Q: The target is a YhbY family RNA-binding protein: MLSNADKKKLRSIAHEEKAIVQIGKNGITDTVLESFENALLAHNLVKINLLKSAPVTTDDVAQVLVDQFSVDVISNVGRVLIVYRYNKEGRIII

The starting antibody Fv is: VH: EVHLLESGGNLVQPGGSLRLSCAASGFLFIYAPMSWVRQAPGKGLEWVSGVGIEESNTDYADAVKGRFTITRDNSKNTLYLQMNSLRAEDTAIYYCAKKVRLPGNKLLGSWGQGTLVTVSS VL: DIQMTQSPSSLSASVGDRVTITCQASQDIGTYLAWYQQKPGKAPELRIYDADSLHTGVPSRFSGSGSGTDFTFTISSLQPEDIATYYCQQSFGSRLTFGPGTKVDIK

A: All structures and binding effects here are computed predictions, not experimental measurements.

Q: Numbering each chain sequentially, the first mutant combines heavy p.Glu54Ser and p.Arg101Asp. What happens?

A: Heavy Glu54 rests against the like-charged target Asp30 and hydrogen-bonds to it through its backbone. Heavy Arg101 lies against target Phe69, its backbone bonding to target Gln68 and Arg85. The pair is predicted to weaken binding. Those backbone bonds survive, but the serine loses the packing on Asp30, and heavy Tyr31 loses its backbone bond to Gln68. Neither mutation can be blamed alone.

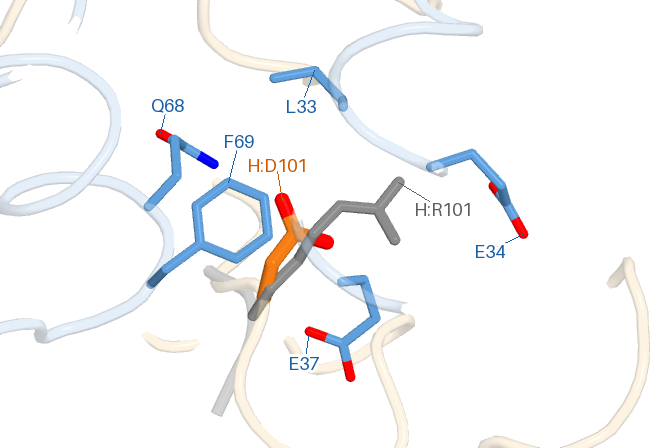
Heavy p.Arg101Asp is shown with the old side chain gray, the new one orange, and target Leu33, Glu34, Glu37, Gln68 and Phe69 blue. In every panel, a dashed line is a polar contact in that particular model; only those that persist from model to model count as bonds in the text.

Q: What about heavy p.Glu54Arg alone?

A: This reverses the charge beside target Asp30, and is predicted to weaken binding greatly. No reliable bound arrangement emerges, so contacts cannot explain the loss. Opposite charges are apparently not enough.

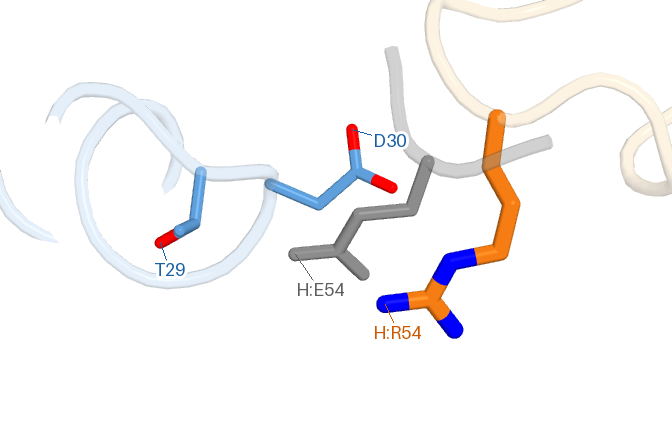
Heavy p.Glu54Arg is shown beside target Thr29 and Asp30.

Q: How does heavy p.Val100Ile fare?

A: Heavy Val100, in CDR-H3, leans on target Gln68. Isoleucine is predicted to strengthen binding, and this mutant becomes the working design. It meets the same glutamine, so its extra carbon probably fills the space better while preserving the branched shape.

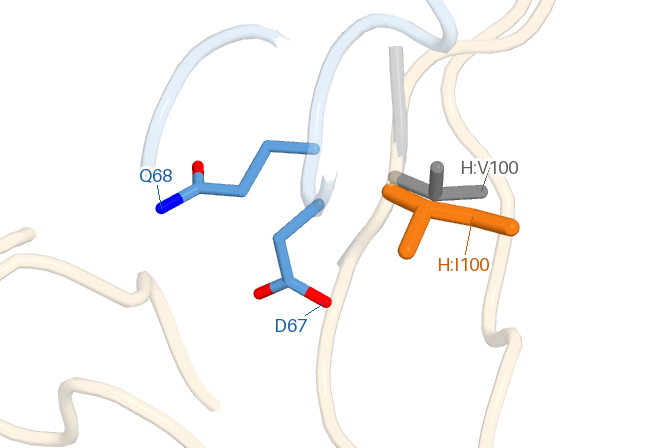
Heavy p.Val100Ile appears with target Asp67 and Gln68.

Q: And heavy p.Leu28Gly, in CDR-H1?

A: In the working design, the leucine sits against target Gln63. Removing its side chain is predicted to weaken binding. Glycine only grazes target Asp67, although heavy Glu54 gains a bond to the backbone of target Asp30. Lost packing and a looser loop are plausible costs.

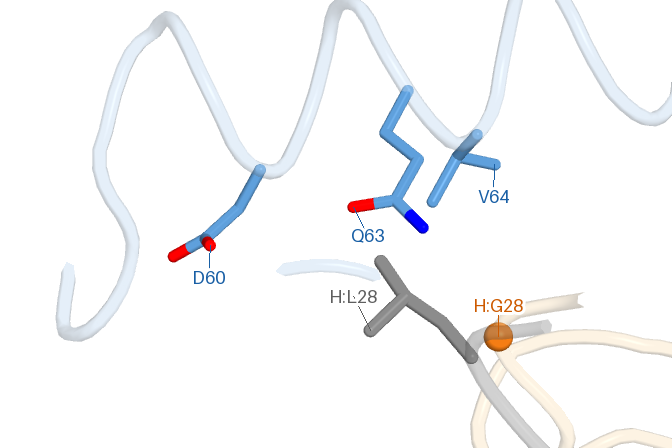
Heavy p.Leu28Gly is drawn with target Asp60, Gln63 and Val64.

Q: What comes of pairing heavy p.Ala32Ser with p.Ile53Asn?

A: Heavy Ala32 just brushes target Gln68. Heavy Ile53, in CDR-H2, nestles among target Ile28, Thr29, Asp30 and Leu33, with a backbone bond to Asp30. Together, the mutations are predicted to weaken binding sharply. Serine skims target Asp67 and Gln68. Asparagine keeps the backbone bond and adds a bond to the backbone of Ile28, but loses the packing. That loss is a likely cause, though this mutant does not isolate it.

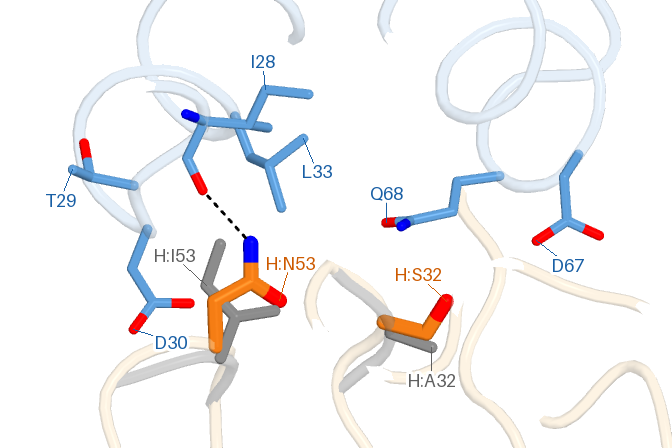
Heavy p.Ile53Asn and p.Ala32Ser appear with target Ile28, Thr29, Asp30, Leu33, Asp67 and Gln68.

Q: What does heavy p.Ile53Met do?

A: It offers the same target patch, from Ile28 to Leu33, a longer, unbranched hydrophobic side chain. Binding is predicted to weaken. Methionine packs only against target Thr29, heavy Pro33 comes off target Leu33, and heavy Glu54 loses its hold on target Asp30. New contacts, including a salt bridge from heavy Arg101 to Asp30, do not compensate. Shape seems to matter as well as hydrophobicity.

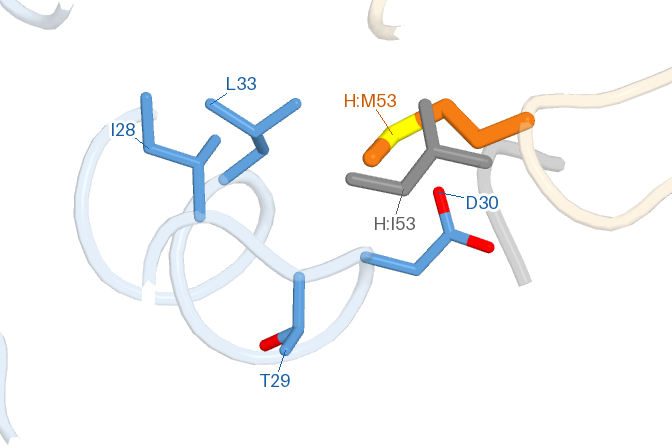
Heavy p.Ile53Met is shown with target Ile28, Thr29, Asp30 and Leu33.

Q: How about heavy p.Leu102Pro with p.Gly104Arg?

A: Both CDR-H3 residues make only glancing contact, Leu102 with target Ser70 and Arg85, and Gly104 with target Glu37 and Leu41. Predicted binding is about unchanged, so neither mutation is kept. Proline remains peripheral, and arginine bonds to Glu37 through its backbone, suggesting that neither new side chain adds much.

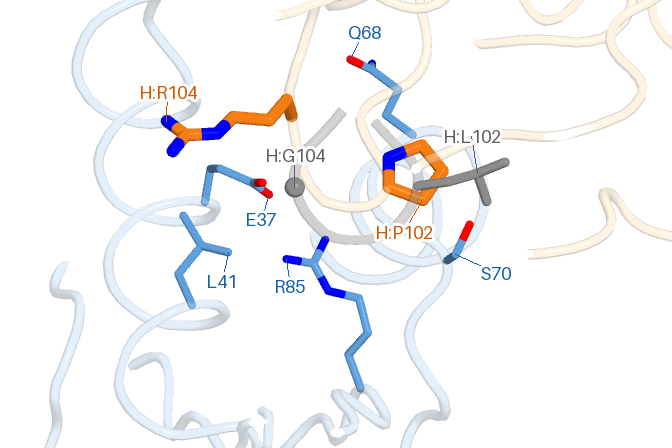
Heavy p.Leu102Pro and p.Gly104Arg appear with target Glu37, Leu41, Gln68, Ser70 and Arg85.

Q: And heavy p.Ile53Tyr?

A: An aromatic ring replaces the isoleucine lodged against target Ile28, Thr29, Asp30 and Leu33. This is predicted to weaken binding severely. The complex has no dependable pose, so the idea that tyrosine is too bulky remains a guess.

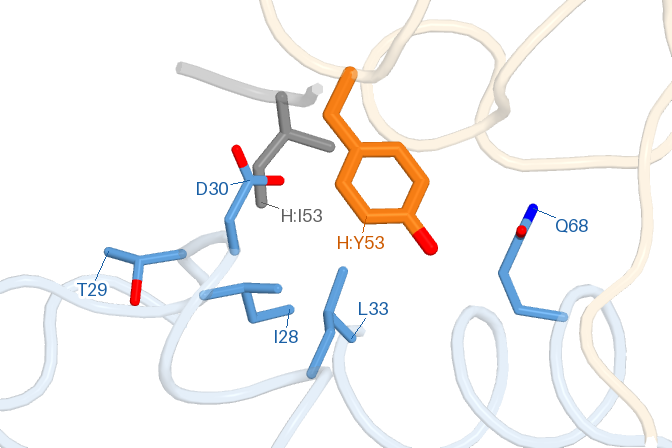
Heavy p.Ile53Tyr is drawn with target Ile28, Thr29, Asp30, Leu33 and Gln68.

Q: What happens with heavy p.Ile100Met plus p.Arg101Phe?

A: Heavy Ile100 rests on target Gln68. Heavy Arg101, besides its backbone bonds, now lies against target Glu37 and Phe69 and bonds to the backbone of target Leu33. The pair is predicted to leave binding much the same, and is not carried forward. Methionine scarcely reaches target Asp67 and Gln68, while phenylalanine keeps the backbone bonds and presses against Leu33, Glu37 and Phe69. A loss and a gain may cancel.

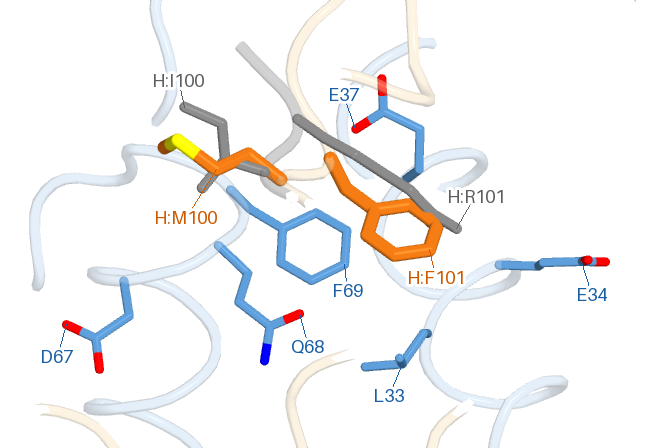
Heavy p.Arg101Phe and p.Ile100Met appear with target Leu33, Glu37, Asp67, Gln68 and Phe69.

Q: What about heavy p.Gly52Tyr?

A: This CDR-H2 glycine makes faint contact with target Asp30. Tyrosine is predicted to weaken binding. It does settle against Asp30, and heavy Glu54 gains a bond to that residue's backbone, but heavy Pro33 loses its packing on target Leu33. The ring may push neighbouring surfaces apart.

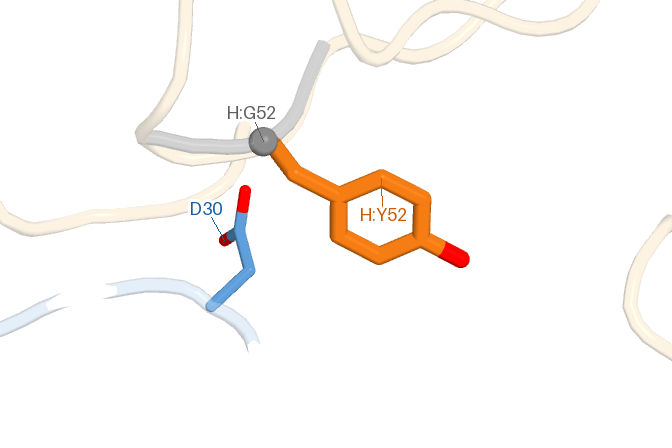
Heavy p.Gly52Tyr is shown beside target Asp30.

Q: How does heavy p.Glu54Arg behave alongside p.Pro103Thr?

A: Heavy Glu54 adjoins target Asp30, and heavy Pro103 rests on target Arg85. The combination is predicted to weaken binding. Arginine keeps only the backbone bond to Asp30, forming no salt bridge, while threonine trades the Arg85 contact for a backbone bond to target Glu37. Losing the glutamate's packing may outweigh any relief from repulsion.

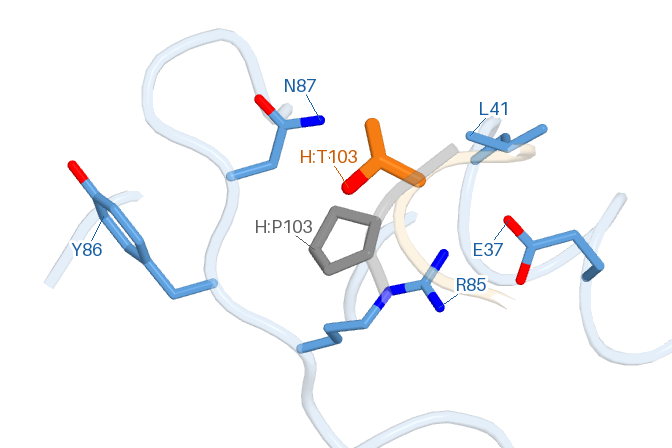
Heavy p.Pro103Thr appears with target Glu37, Leu41, Arg85, Tyr86 and Asn87.

Q: And heavy p.Arg101Phe with p.Pro103Gly?

A: The arginine contacts target Leu33, Glu37, Gln68, Phe69 and Arg85, and the proline also meets Arg85. This mutant is predicted to strengthen binding and becomes the working design. Phenylalanine retains the Phe69 packing and the backbone bonds to Gln68 and Arg85, while the glycine backbone bonds to Glu37. A more flexible loop might help seat the ring, but the gain belongs to the pair.

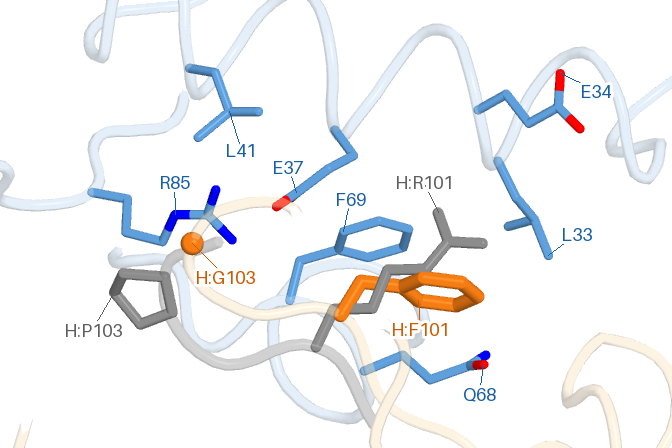
Heavy p.Arg101Phe and p.Pro103Gly are drawn with target Leu33, Glu37, Gln68, Phe69 and Arg85.

Q: What does heavy p.Ala32Ser do by itself?

A: The alanine lightly touches target Gln68. Predicted binding holds about steady, so alanine stays. Serine hydrogen-bonds to Gln68, perhaps only repaying the cost of shedding water. This points to heavy p.Ile53Asn as the main problem in the earlier pair, although the working design has since changed.

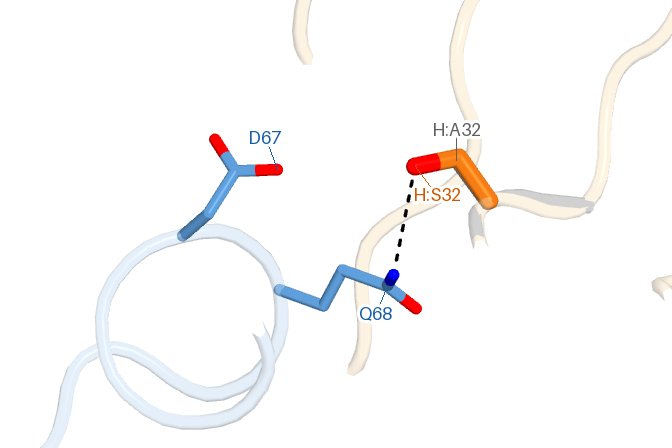
Heavy p.Ala32Ser is shown with target Asp67 and Gln68.

Q: What about heavy p.Tyr31Asn with p.Ile53Pro?

A: Heavy Tyr31 lies against target Ile28 and Val64, with a backbone bond to target Gln68, and heavy Ile53 fills its patch around target Asp30. Binding is predicted to weaken greatly. Asparagine preserves the tyrosine's contacts. Proline, lacking a backbone NH, loses the Asp30 bond along with the Ile28 packing, and heavy Glu54 shifts from Asp30 to target Thr29. Proline looks the likelier cause, though it is not isolated.

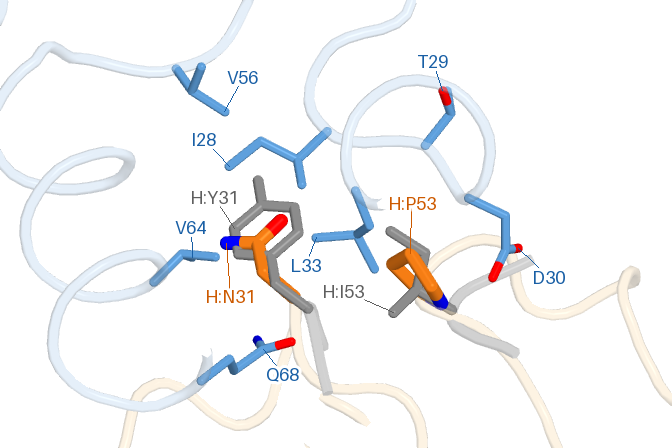
Heavy p.Ile53Pro and p.Tyr31Asn appear with target Ile28, Thr29, Asp30, Leu33, Val64 and Gln68.

Q: How do heavy p.Thr58Ala and light p.Phe92Tyr fare?

A: Neither the CDR-H2 threonine nor the CDR-L3 phenylalanine touches the target consistently. Essentially no change in binding is predicted, and the working design stands. The replacements make no lasting contact either, which probably explains it.

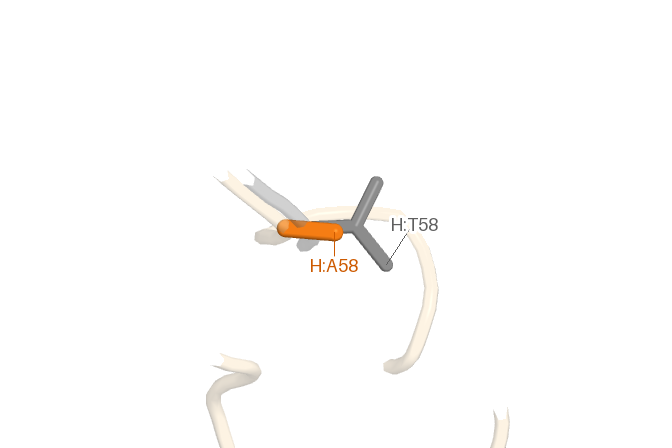
Heavy p.Thr58Ala is shown with no target residue near enough to draw.

Q: And heavy p.Ile100Ser with p.Phe101Leu?

A: The isoleucine leans on target Gln68, and the phenylalanine on target Phe69, with backbone bonds to target Gln68 and Arg85. Replacing both is predicted to weaken binding drastically. Serine only brushes target Asp67 and Gln68. Leucine lies against target Glu37 and Phe69 but loses the Arg85 bond. Shrinking both side chains probably leaves CDR-H3 poorly seated.

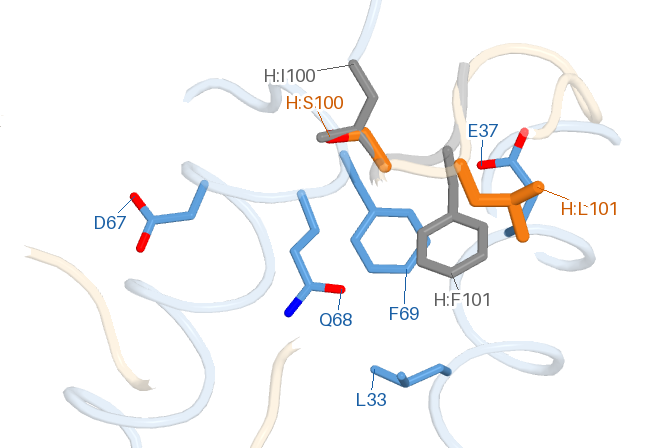
Heavy p.Phe101Leu and p.Ile100Ser appear with target Leu33, Glu37, Asp67, Gln68 and Phe69.

Q: What comes of heavy p.Pro33Gln with light p.Phe92Tyr?

A: Heavy Pro33, in CDR-H1, sits against target Leu33, while light Phe92 has no stable contact. The pair is predicted to strengthen binding, and both are kept. Glutamine retains the Leu33 packing and adds a hydrogen bond to target Asp30. Heavy Tyr31 also reaches target Val56, and heavy Lys98 exchanges its bond to the backbone of target Asp67 for a salt bridge. Glutamine is the likelier contributor, since light Tyr92 still makes no steady contact, but it is never tried alone.

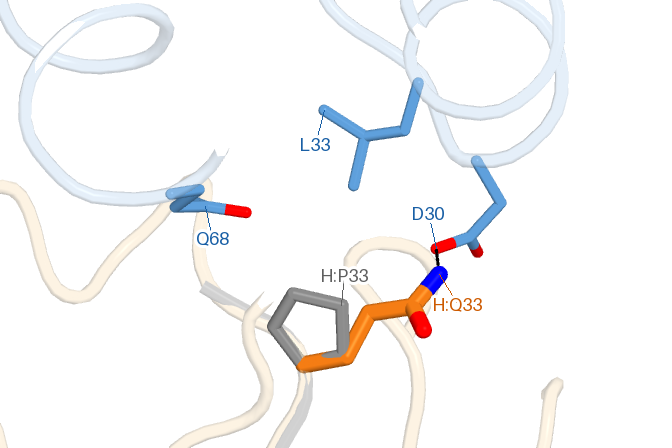
Heavy p.Pro33Gln is drawn with target Asp30, Leu33 and Gln68.

Q: Which design is best overall?

A: The one carrying heavy p.Pro33Gln, p.Val100Ile, p.Arg101Phe and p.Pro103Gly, plus light p.Phe92Tyr. Together they are predicted to strengthen binding greatly over the start, with a confidently modelled interface.

Its sequence is: VH: EVHLLESGGNLVQPGGSLRLSCAASGFLFIYAQMSWVRQAPGKGLEWVSGVGIEESNTDYADAVKGRFTITRDNSKNTLYLQMNSLRAEDTAIYYCAKKIFLGGNKLLGSWGQGTLVTVSS VL: DIQMTQSPSSLSASVGDRVTITCQASQDIGTYLAWYQQKPGKAPELRIYDADSLHTGVPSRFSGSGSGTDFTFTISSLQPEDIATYYCQQSYGSRLTFGPGTKVDIK

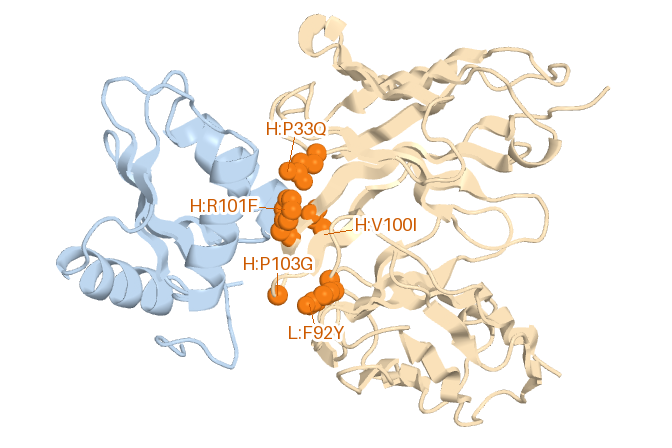
The final complex shows the target in pale blue and the binder in pale orange, with changed side chains as orange spheres.

Q: What does this target want from a binder?

A: The predictions favor well-fitted heavy-chain packing supported by backbone hydrogen bonds. Around target Asp30 and Leu33, they favor branched, hydrophobic Ile53 on the heavy chain, flanked by tiny Gly52 and by Glu54 despite its charge, with the amides of heavy Gln33 and Asn57 bonding to Asp30. Along the target helix from Asp60 to Phe69, they favor substantial hydrophobic or aromatic side chains: heavy Leu28, Tyr31, Ile100 and Phe101, the last paired with flexible Gly103. The backbones of heavy Gly103 and Gly104 hold target Glu37, while salt bridges join heavy Lys98 to target Asp67 and light Asp52 to target Lys88.

On the heavy chain, the predictions argue against replacing Ile53, adding bulk at 52, putting arginine at 54, stripping the side chain from 28, or shrinking 100 and 101 together. An added hydrogen bond or an opposite charge does not by itself ensure stronger predicted binding, especially when it costs existing packing.